Designing a minibinder for a pyridoxamine 5'-phosphate oxidase domain protein

The target, a pyridoxamine 5'-phosphate oxidase N-terminal domain-containing protein from Chloroflexota: MTSTEPDPAGEDAGRRGDPPPARLIGLSPYHPEMQPQRLRTPAPDPDRLLPPEAHLSARIRAFLEDVHAVTIGTTGPDGEPHQAVAWYRLEPDDRILLNSRWPRRWPTDLSRDGRCSLAILDEANPMRWVGLAGVVETRIDDLETARDDICALAVRYADDGPETIARFRSQPRVSFRVRITAVHDHLGDE

The starting design, a 66-residue minibinder: KKYTKEEIKKAKQQLEIDVLSLEAILTGAPPDPADNDPLYPDPEFIKLLIEDIIELIEILIEAAKQ

Here is the predicted structure of the unmutated complex.
């Protein structure tokens, strides 16, 4: 993103001769042009319309509340598809909570382009699965909150040994709250 | 320029994030049980982290003067 205040009379030209790469504007919550706005979560873009949230049927909700891995599809800096496997939780307000160690590839992708595609498979029968289209609604980069989130996910996935929890609490973490915008039910007949 | 307590708290937190992120990139990060996607920031991201660290340090120095 180009600053809405272009080089104000040359003051922000500490990078003279090397303009910031436009593609990095969307990669990091630490965008340089957001002084002192870099101390807080970026404000919502009022010109950015998010698609309406999708309805979750009872059977989709029940499936998502069970413990599964999620495959997260993201968009790379040149439009290239990328995927990663992670943990998730369905929140009471029907958002998907995701959390990653910053700066892995998929959270940097989501920070630049919040559109994502999620696949959640029944590991006992992987032809049973749910596809979700999503868009990041909120990025949570408060370190204490993001560390609490990954530790809570560790409890949910029963991988919460003391060494694991200590490691998570020593890491830079980021959470995303994802609005579900489409649901593709592949759970089969019930 | 004056910084609030909340701004100072967020600057300290961001500095910790940036330093830990740079350390992970430079030394490698082992797979996580929660996800195992690689750390693949390009060199421009490393430059951004270093610049952010410098700026945060300057903010904290200025805050200490108020």
């Amino acid at each position: 993103m180009t600053s809405t205040e272009p080089d104000p009379a040359g003051e922000d030209a500490g990078r003279r001769g090397d303009p910031p790469p436009a593609r990095l504007i969307g990669l990091s919550p630490y965008h340089p042009e957001m002084q002192p706005q870099r101390l807080r979560t970026p404000a919502p873009d009022p010109d950015r319309l998010l698609p309406p949230e999708a309805h979750l049927s009872a059977r989709i909700r029940a499936f998502l509340e069970d413990v599964h891995a999620v495959t997260i599809g993201t968009t790379g800096p040149d439009g290239e598809p990328h995927q990663a496997v992670a943990w998730y939780r369905l929140e009471p307000d029907d958002r998907i909570l995701l959390n990653s160690r910053w700066p892995r590839r998929w959270p940097t992708d989501l920070s630049r382009d919040g559109r994502c595609s999620l696949a959640i498979l029944d590991e006992a029968n992987p032809m049973r699965w749910v596809g979700l289209a999503g868009v990041v609604e909120t990025r949570i980069d408060d370190l204490e909150t993001a560390r609490d989130d990954i530790c809570a996910l560790a409890v949910r996935y029963a991988d919460d040994g003391p060494e694991t929890i200590a490691r998570f609490r020593s890491q830079p973490r980021v959470s995303f709250r994802v609005r579900i915008t489409a649901v593709h039910d592949h759970l089969g007949d019930e | 320029k004056k910084y609030t307590k909340e701004e100072i708290k967020k600057a300290k937190q961001q500095l910790e994030i940036d330093v830990l992120s740079l350390e992970a990139i430079l030394t490698g990060a082992p797979p996580d049980p929660a996800d195992n996607d690689p750390l693949y920031p390009d060199p421009e991201f490393i430059k951004l982290l270093i610049e952010d660290i410098i700026e945060l340090i300057e903010i904290l120095i200025e805050a200490a003067k108020q």

The site mixes arginines with aromatic side chains and prolines. The binder's first helix lies along target L143, R147, P172 and P103. The loop that follows carries several aspartates and crosses target W87, R173, H82 and the stretch from S100 to W106. The second helix reaches target W102, P103 and R38.

Every structure and every effect on binding here is computed, and none is measured. Each mutant is made from the incumbent, the best design so far, and replaces it only by doing better. Swaps always refer to binder residues.

1. The I17→M mutant, in the first helix, is predicted to keep about the strength of the incumbent. Isoleucine rests against target L143, whereas methionine reaches target W102 and P172 as the binder shifts. One hydrophobic contact seems to be traded for another of similar worth.

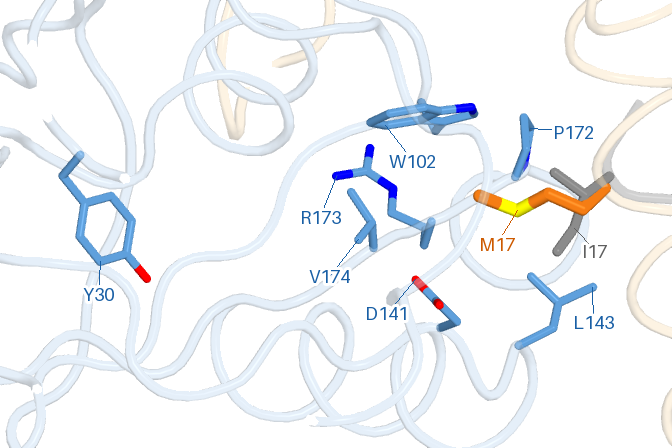
I17→M near target W102, L143 and P172, with the old side chain gray, the new one orange and target residues blue. Only one of the repeated predictions is pictured each time, with dashes for its possible hydrogen bonds; a bond that most other predictions lack is treated as absent in the text.

2. Given Y40→A in the loop, the model would expect essentially unaltered binding. Tyrosine only grazes target P103, while alanine forms a backbone hydrogen bond with it. The binder resettles, and its P33 leaves target W87. The tyrosine ring appears to contribute little in the starting design.

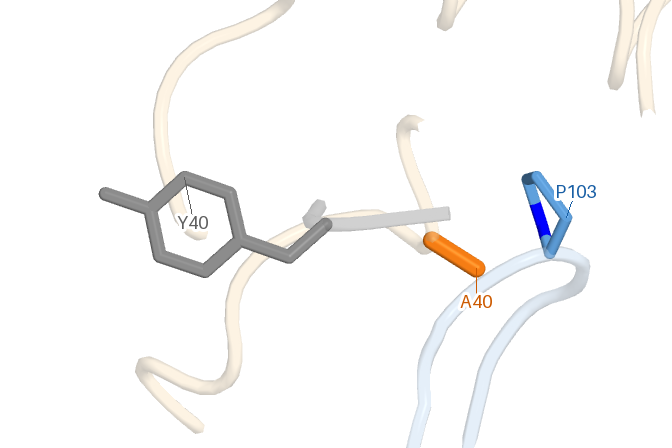
Y40→A beside target P103.

3. If Q13→N in the first helix and F45→A in the second are made together, the binder is expected to bind about equally well. Glutamine hydrogen-bonds to target D142 and touches L143. The shorter asparagine bonds to the backbone of target D141 and L143, and lies against D142 and L143. Alanine gives up the phenylalanine's contact with target W102 and P103. Both swaps could be harmless, or a gain could be cancelling a loss.

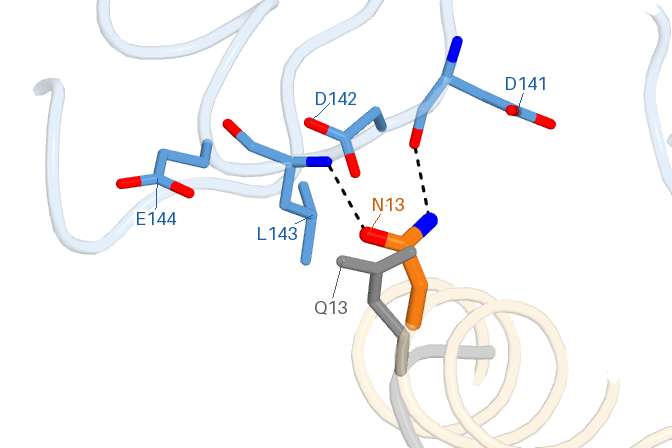
Q13→N beside target D141, D142 and L143.

4. On this prediction, D37→L in the loop would make binding weaker. The aspartate sits among target H82, A84, R104 and W106, hydrogen-bonding to H82 and to the backbone of R105 and W106. The mutant cannot be placed reliably, so its contacts are unknown. Leucine is of broadly similar size but cannot accept hydrogen bonds, which suggests that this position needs a polar group.

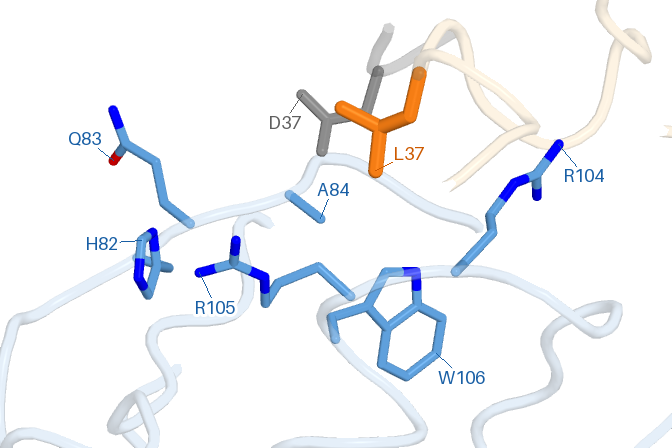
D37→L among target H82, A84, R104, R105 and W106.

5. The mutant with D35→V in the loop and E51→D in the second helix loses predicted strength against the incumbent. Its position on the target is uncertain. Binder D35 lies against target A86, hydrogen-bonds to S100 and forms a salt bridge with R104, whereas binder E51 has no lasting contact. Valine cannot supply those polar interactions and is the likelier cause, though neither swap is tested alone.

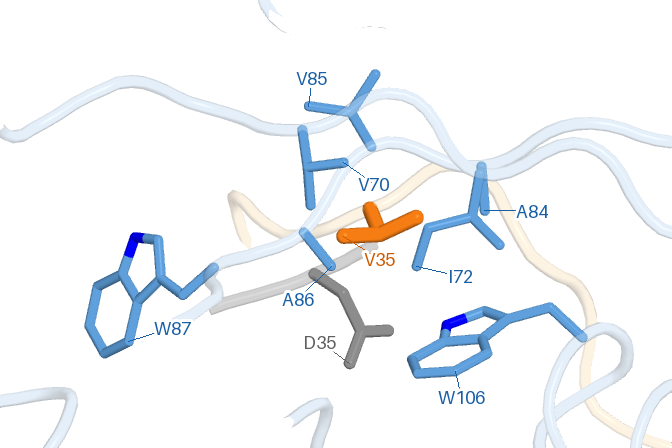
D35→V near target A84, A86 and W106, with the mutant superposed on the earlier design's pose.

6. Given L49→V in the second helix, the model would expect much the same binding. Leucine just brushes target Y30, and the shorter valine makes no persistent contact in a shifted pose. So marginal a contact apparently costs little to lose.

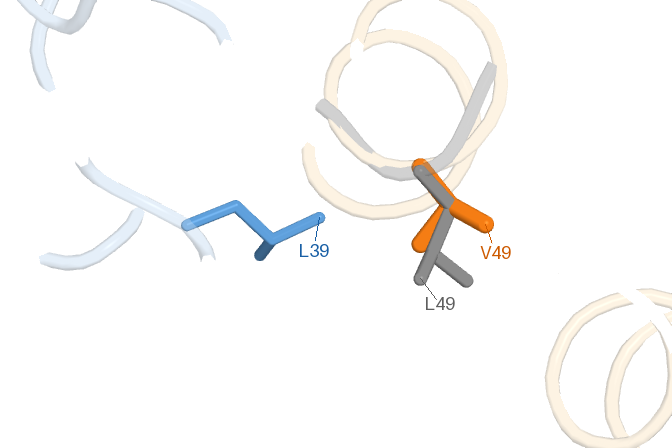
L49→V near target L39, with the old binder superposed on the new pose.

7. If F45→A is made alone, the binder is predicted to bind worse. Without the ring, the second helix loses its contact with target W102 and P103. The binder moves, its Q13 leaves target L143, and new contacts from binder Q14 and D52 to target R40 do not make up the difference. The ring seems to matter, which suggests that Q13→N offset its loss in mutant 3.

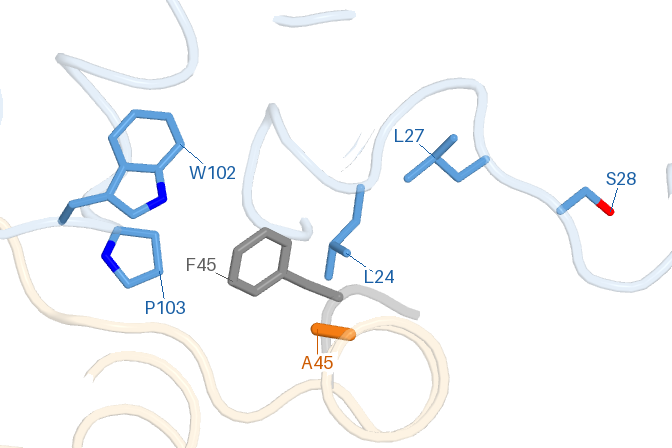
F45→A beside target W102 and P103.

8. On this prediction, E16→D in the first helix with E55→D in the second would make binding weaker. Binder E16 touches target L143 and pairs with R147, and binder E55 pairs with target R38. Neither aspartate holds a contact in the altered pose. The charges are unchanged but each side chain is a methylene shorter, so reach is the probable problem. How the loss divides between the swaps is unknown.

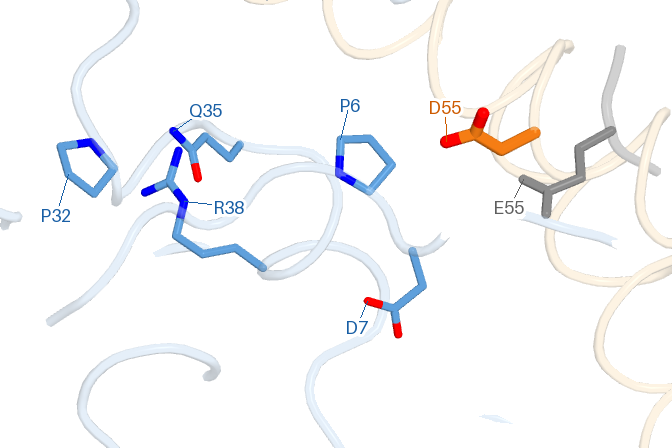
E55→D near target Q35 and R38.

9. The A34→T mutant, in the loop, stays close to the incumbent in modelled strength. Alanine rests on target W87 and shares a backbone hydrogen bond with it. Threonine still touches W87 and adds target F168, but that bond goes, as does the contact between binder P33 and target W87. There seems to be room for a larger side chain, with gains and losses balancing here.

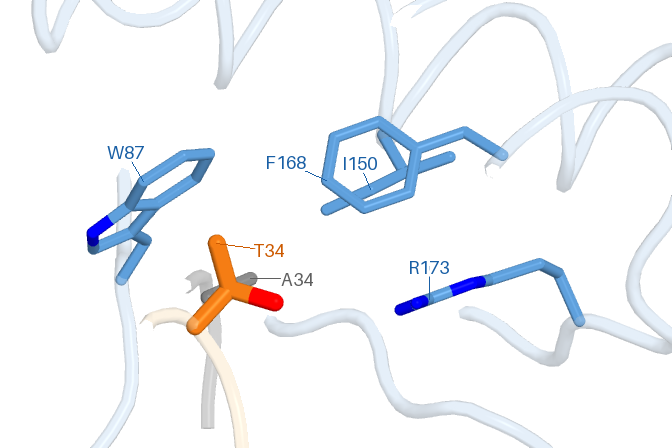
A34→T among target W87, I150, F168 and R173.

10. Given A34→D and Y40→F, both in the loop, the model would expect greatly improved binding. Aspartate loses alanine's backbone bond but fits against target W87, I150 and F168 and forms a salt bridge with R173. Phenylalanine, lacking tyrosine's hydroxyl, settles against target R105 and T108 and makes a backbone hydrogen bond with P103. As the binder adjusts, the backbone of its P30 bonds to target R104, while its D35 loses the salt bridge to that arginine.

    A charge pair that threonine could not offer and a better-seated ring are both plausible causes, and the credit cannot be divided. This mutant becomes the incumbent, carrying both swaps forward.

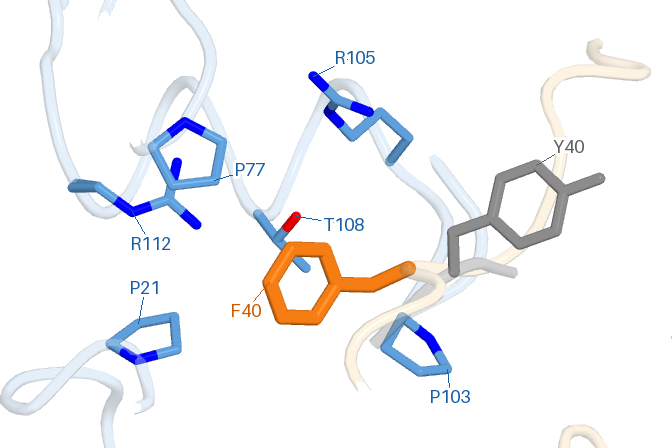
Y40→F near target P103, R105 and T108.

11. If A29→W and P30→I are made in the loop, the binder is expected to bind far worse. In the incumbent, A29 lightly touches target R101 and R104, and the backbone of P30 bonds to target R104. No dependable placement emerges for the mutant. Tryptophan may be too bulky, or losing proline may loosen the loop, but there are no new contacts to decide between these ideas.

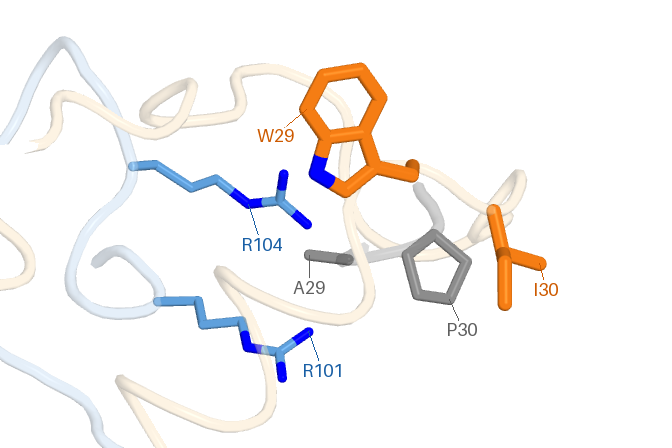
A29→W and P30→I near target R101 and R104, with the mutant superposed on the earlier design's pose.

12. On this prediction, S21→G in the first helix with L39→G in the loop would make binding much weaker. The serine rests on target P103, and the leucine on target P103 and R104, while the glycines make only glancing contacts. The binder slips, losing the backbone bonds from its P30 and P38 to target R104 and R105, and the salt bridge from its E16 to target R147. Glycine removes packing surface and adds flexibility, and either could hurt at either position.

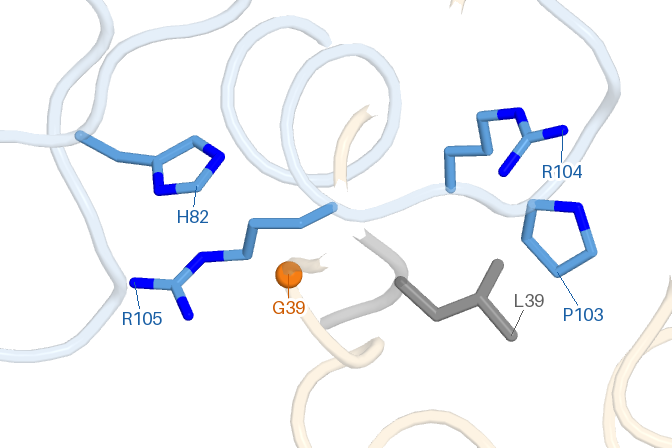
L39→G near target P103, R104 and R105.

13. The mutant with E16→D and A24→D, both in the first helix, loses a great deal of predicted strength against the incumbent. Aspartate at 16 again fails to reach target L143 and R147. Aspartate at 24 forms a salt bridge with target R101, which alanine only skims, but the binder shifts and its P30 loses the bond to target R104. The new salt bridge does not rescue the pair, and either swap may contribute to the loss.

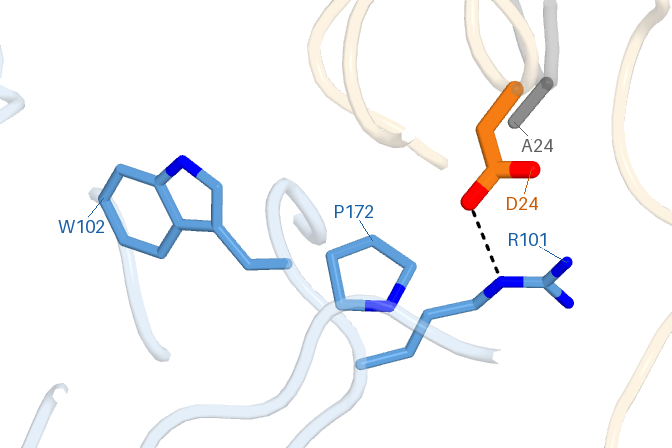
A24→D near target R101, W102 and P172.

14. Given A24→F in the first helix, the model would expect improved binding. Where alanine hardly reaches target R101, the ring lies against target R101, W102, P103 and R104. Binder D32 and D35 gain salt bridges to target R101 and R104 respectively, although binder D52 loses one to target R38. The ring probably fills space that alanine left empty, helped by the way aromatic faces pack with prolines and arginines. This mutant is the new incumbent.

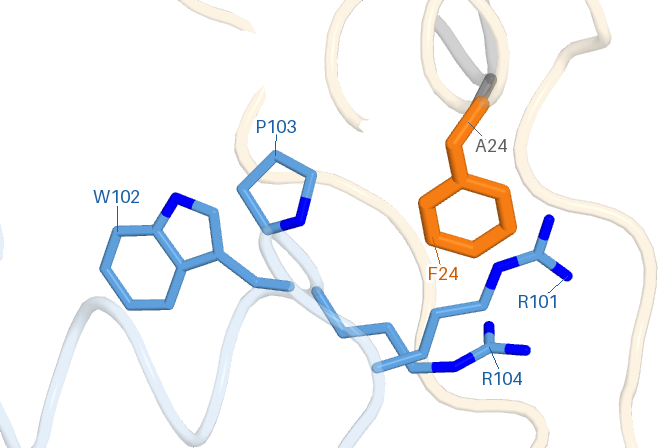
A24→F beside target R101, W102, P103 and R104.

15. If Q13→N is made alone, the binder is predicted to bind better. In this incumbent the glutamine, in the first helix, simply touches target L143. Asparagine hydrogen-bonds to the backbone of target D141 and L143 and nestles against D142 and L143, just as in mutant 3. Binder I17 also gains target D141, and binder E55 pairs with target R40. The shorter amide seems better spaced for this stretch of backbone, supporting the idea that it masked the cost of F45→A earlier. The swap joins the incumbent.

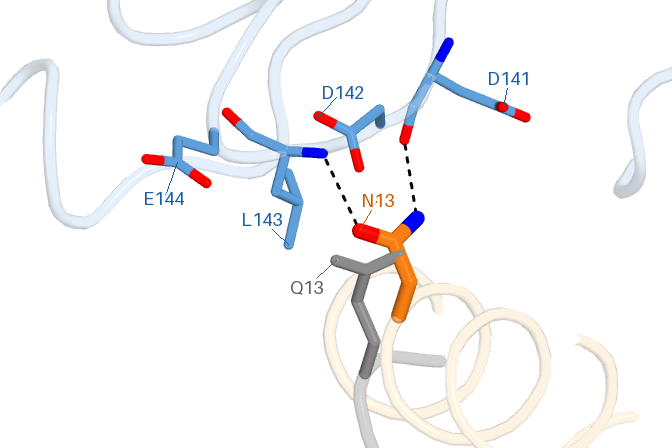
Q13→N beside target D141, D142 and L143.

16. On this prediction, F24→E in the first helix would make binding much weaker. Glutamate forms a salt bridge with target R101 and touches P172, but abandons the ring's contacts with target W102, P103 and R104. Binder D35 also loses some of its hold on target R104. Both acids tried at 24 find the arginine, yet both appear in poorer mutants, so covering this surface seems to matter more than matching its charge.

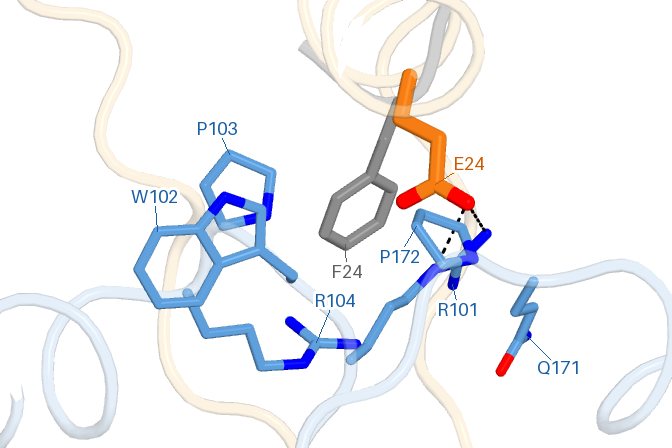
F24→E among target R101, W102, P103, R104 and P172.

17. The D37→G mutant, in the loop, falls far below the incumbent in predicted strength. Glycine keeps none of the aspartate's contacts with target H82, A84, R104 and W106. The binder moves, and its F24 comes away from target W102, P103 and R104. Since leucine also does worse here, the aspartate's hydrogen bonds probably anchor the loop and help position the first helix too.

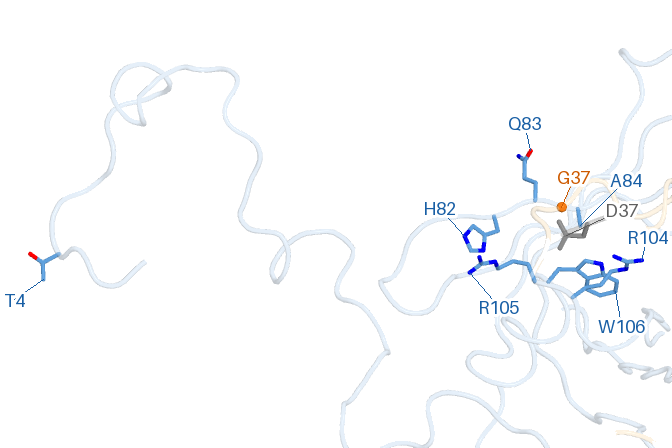
D37→G among target H82, A84, R104 and W106.

The best design overall is mutant 15, which carries Q13→N, A24→F, A34→D and Y40→F. Its modelled interface is confident, and it is predicted to bind far better than the starting design.

Its sequence: KKYTKEEIKKAKNQLEIDVLSLEFILTGAPPDPDDNDPLFPDPEFIKLLIEDIIELIEILIEAAKQ

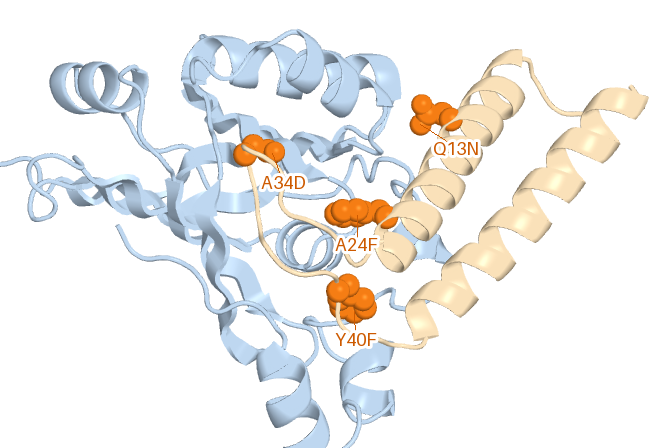
The whole final complex, with the target pale blue, the binder pale orange and the side chains that differ from the start as orange spheres.

What does this target want from a binder? The predictions favor an acidic loop with aromatic support on either side. Aspartate at binder position 37, hydrogen-bonded to target H82 and the backbone of W106, is the clearest requirement. Binder D32, D34 and D35 engage target R101, R104 and R173, though the evidence for D34 and D35 comes from paired swaps and D32 is never varied.

The predictions also favor phenylalanine at binder positions 24 and 45, covering target W102 and P103, and asparagine at 13, facing the backbone of target D141 and L143. Phenylalanine at 40, against target R105 and T108, is favored in combination with D34. Glutamates at binder 16 and 55 appear worth keeping for their reach to target arginines. Binder positions 17 and 49 tolerate the hydrophobic replacements tried.

They argue against leucine or glycine at binder 37, alanine at 45 and an acid at 24. They also disfavor shortening both glutamates, placing glycines at 21 and 39 together, and combining tryptophan at 29 with isoleucine at 30. Even on this arginine-rich surface, a new salt bridge is not expected to repay the loss of a well-seated ring.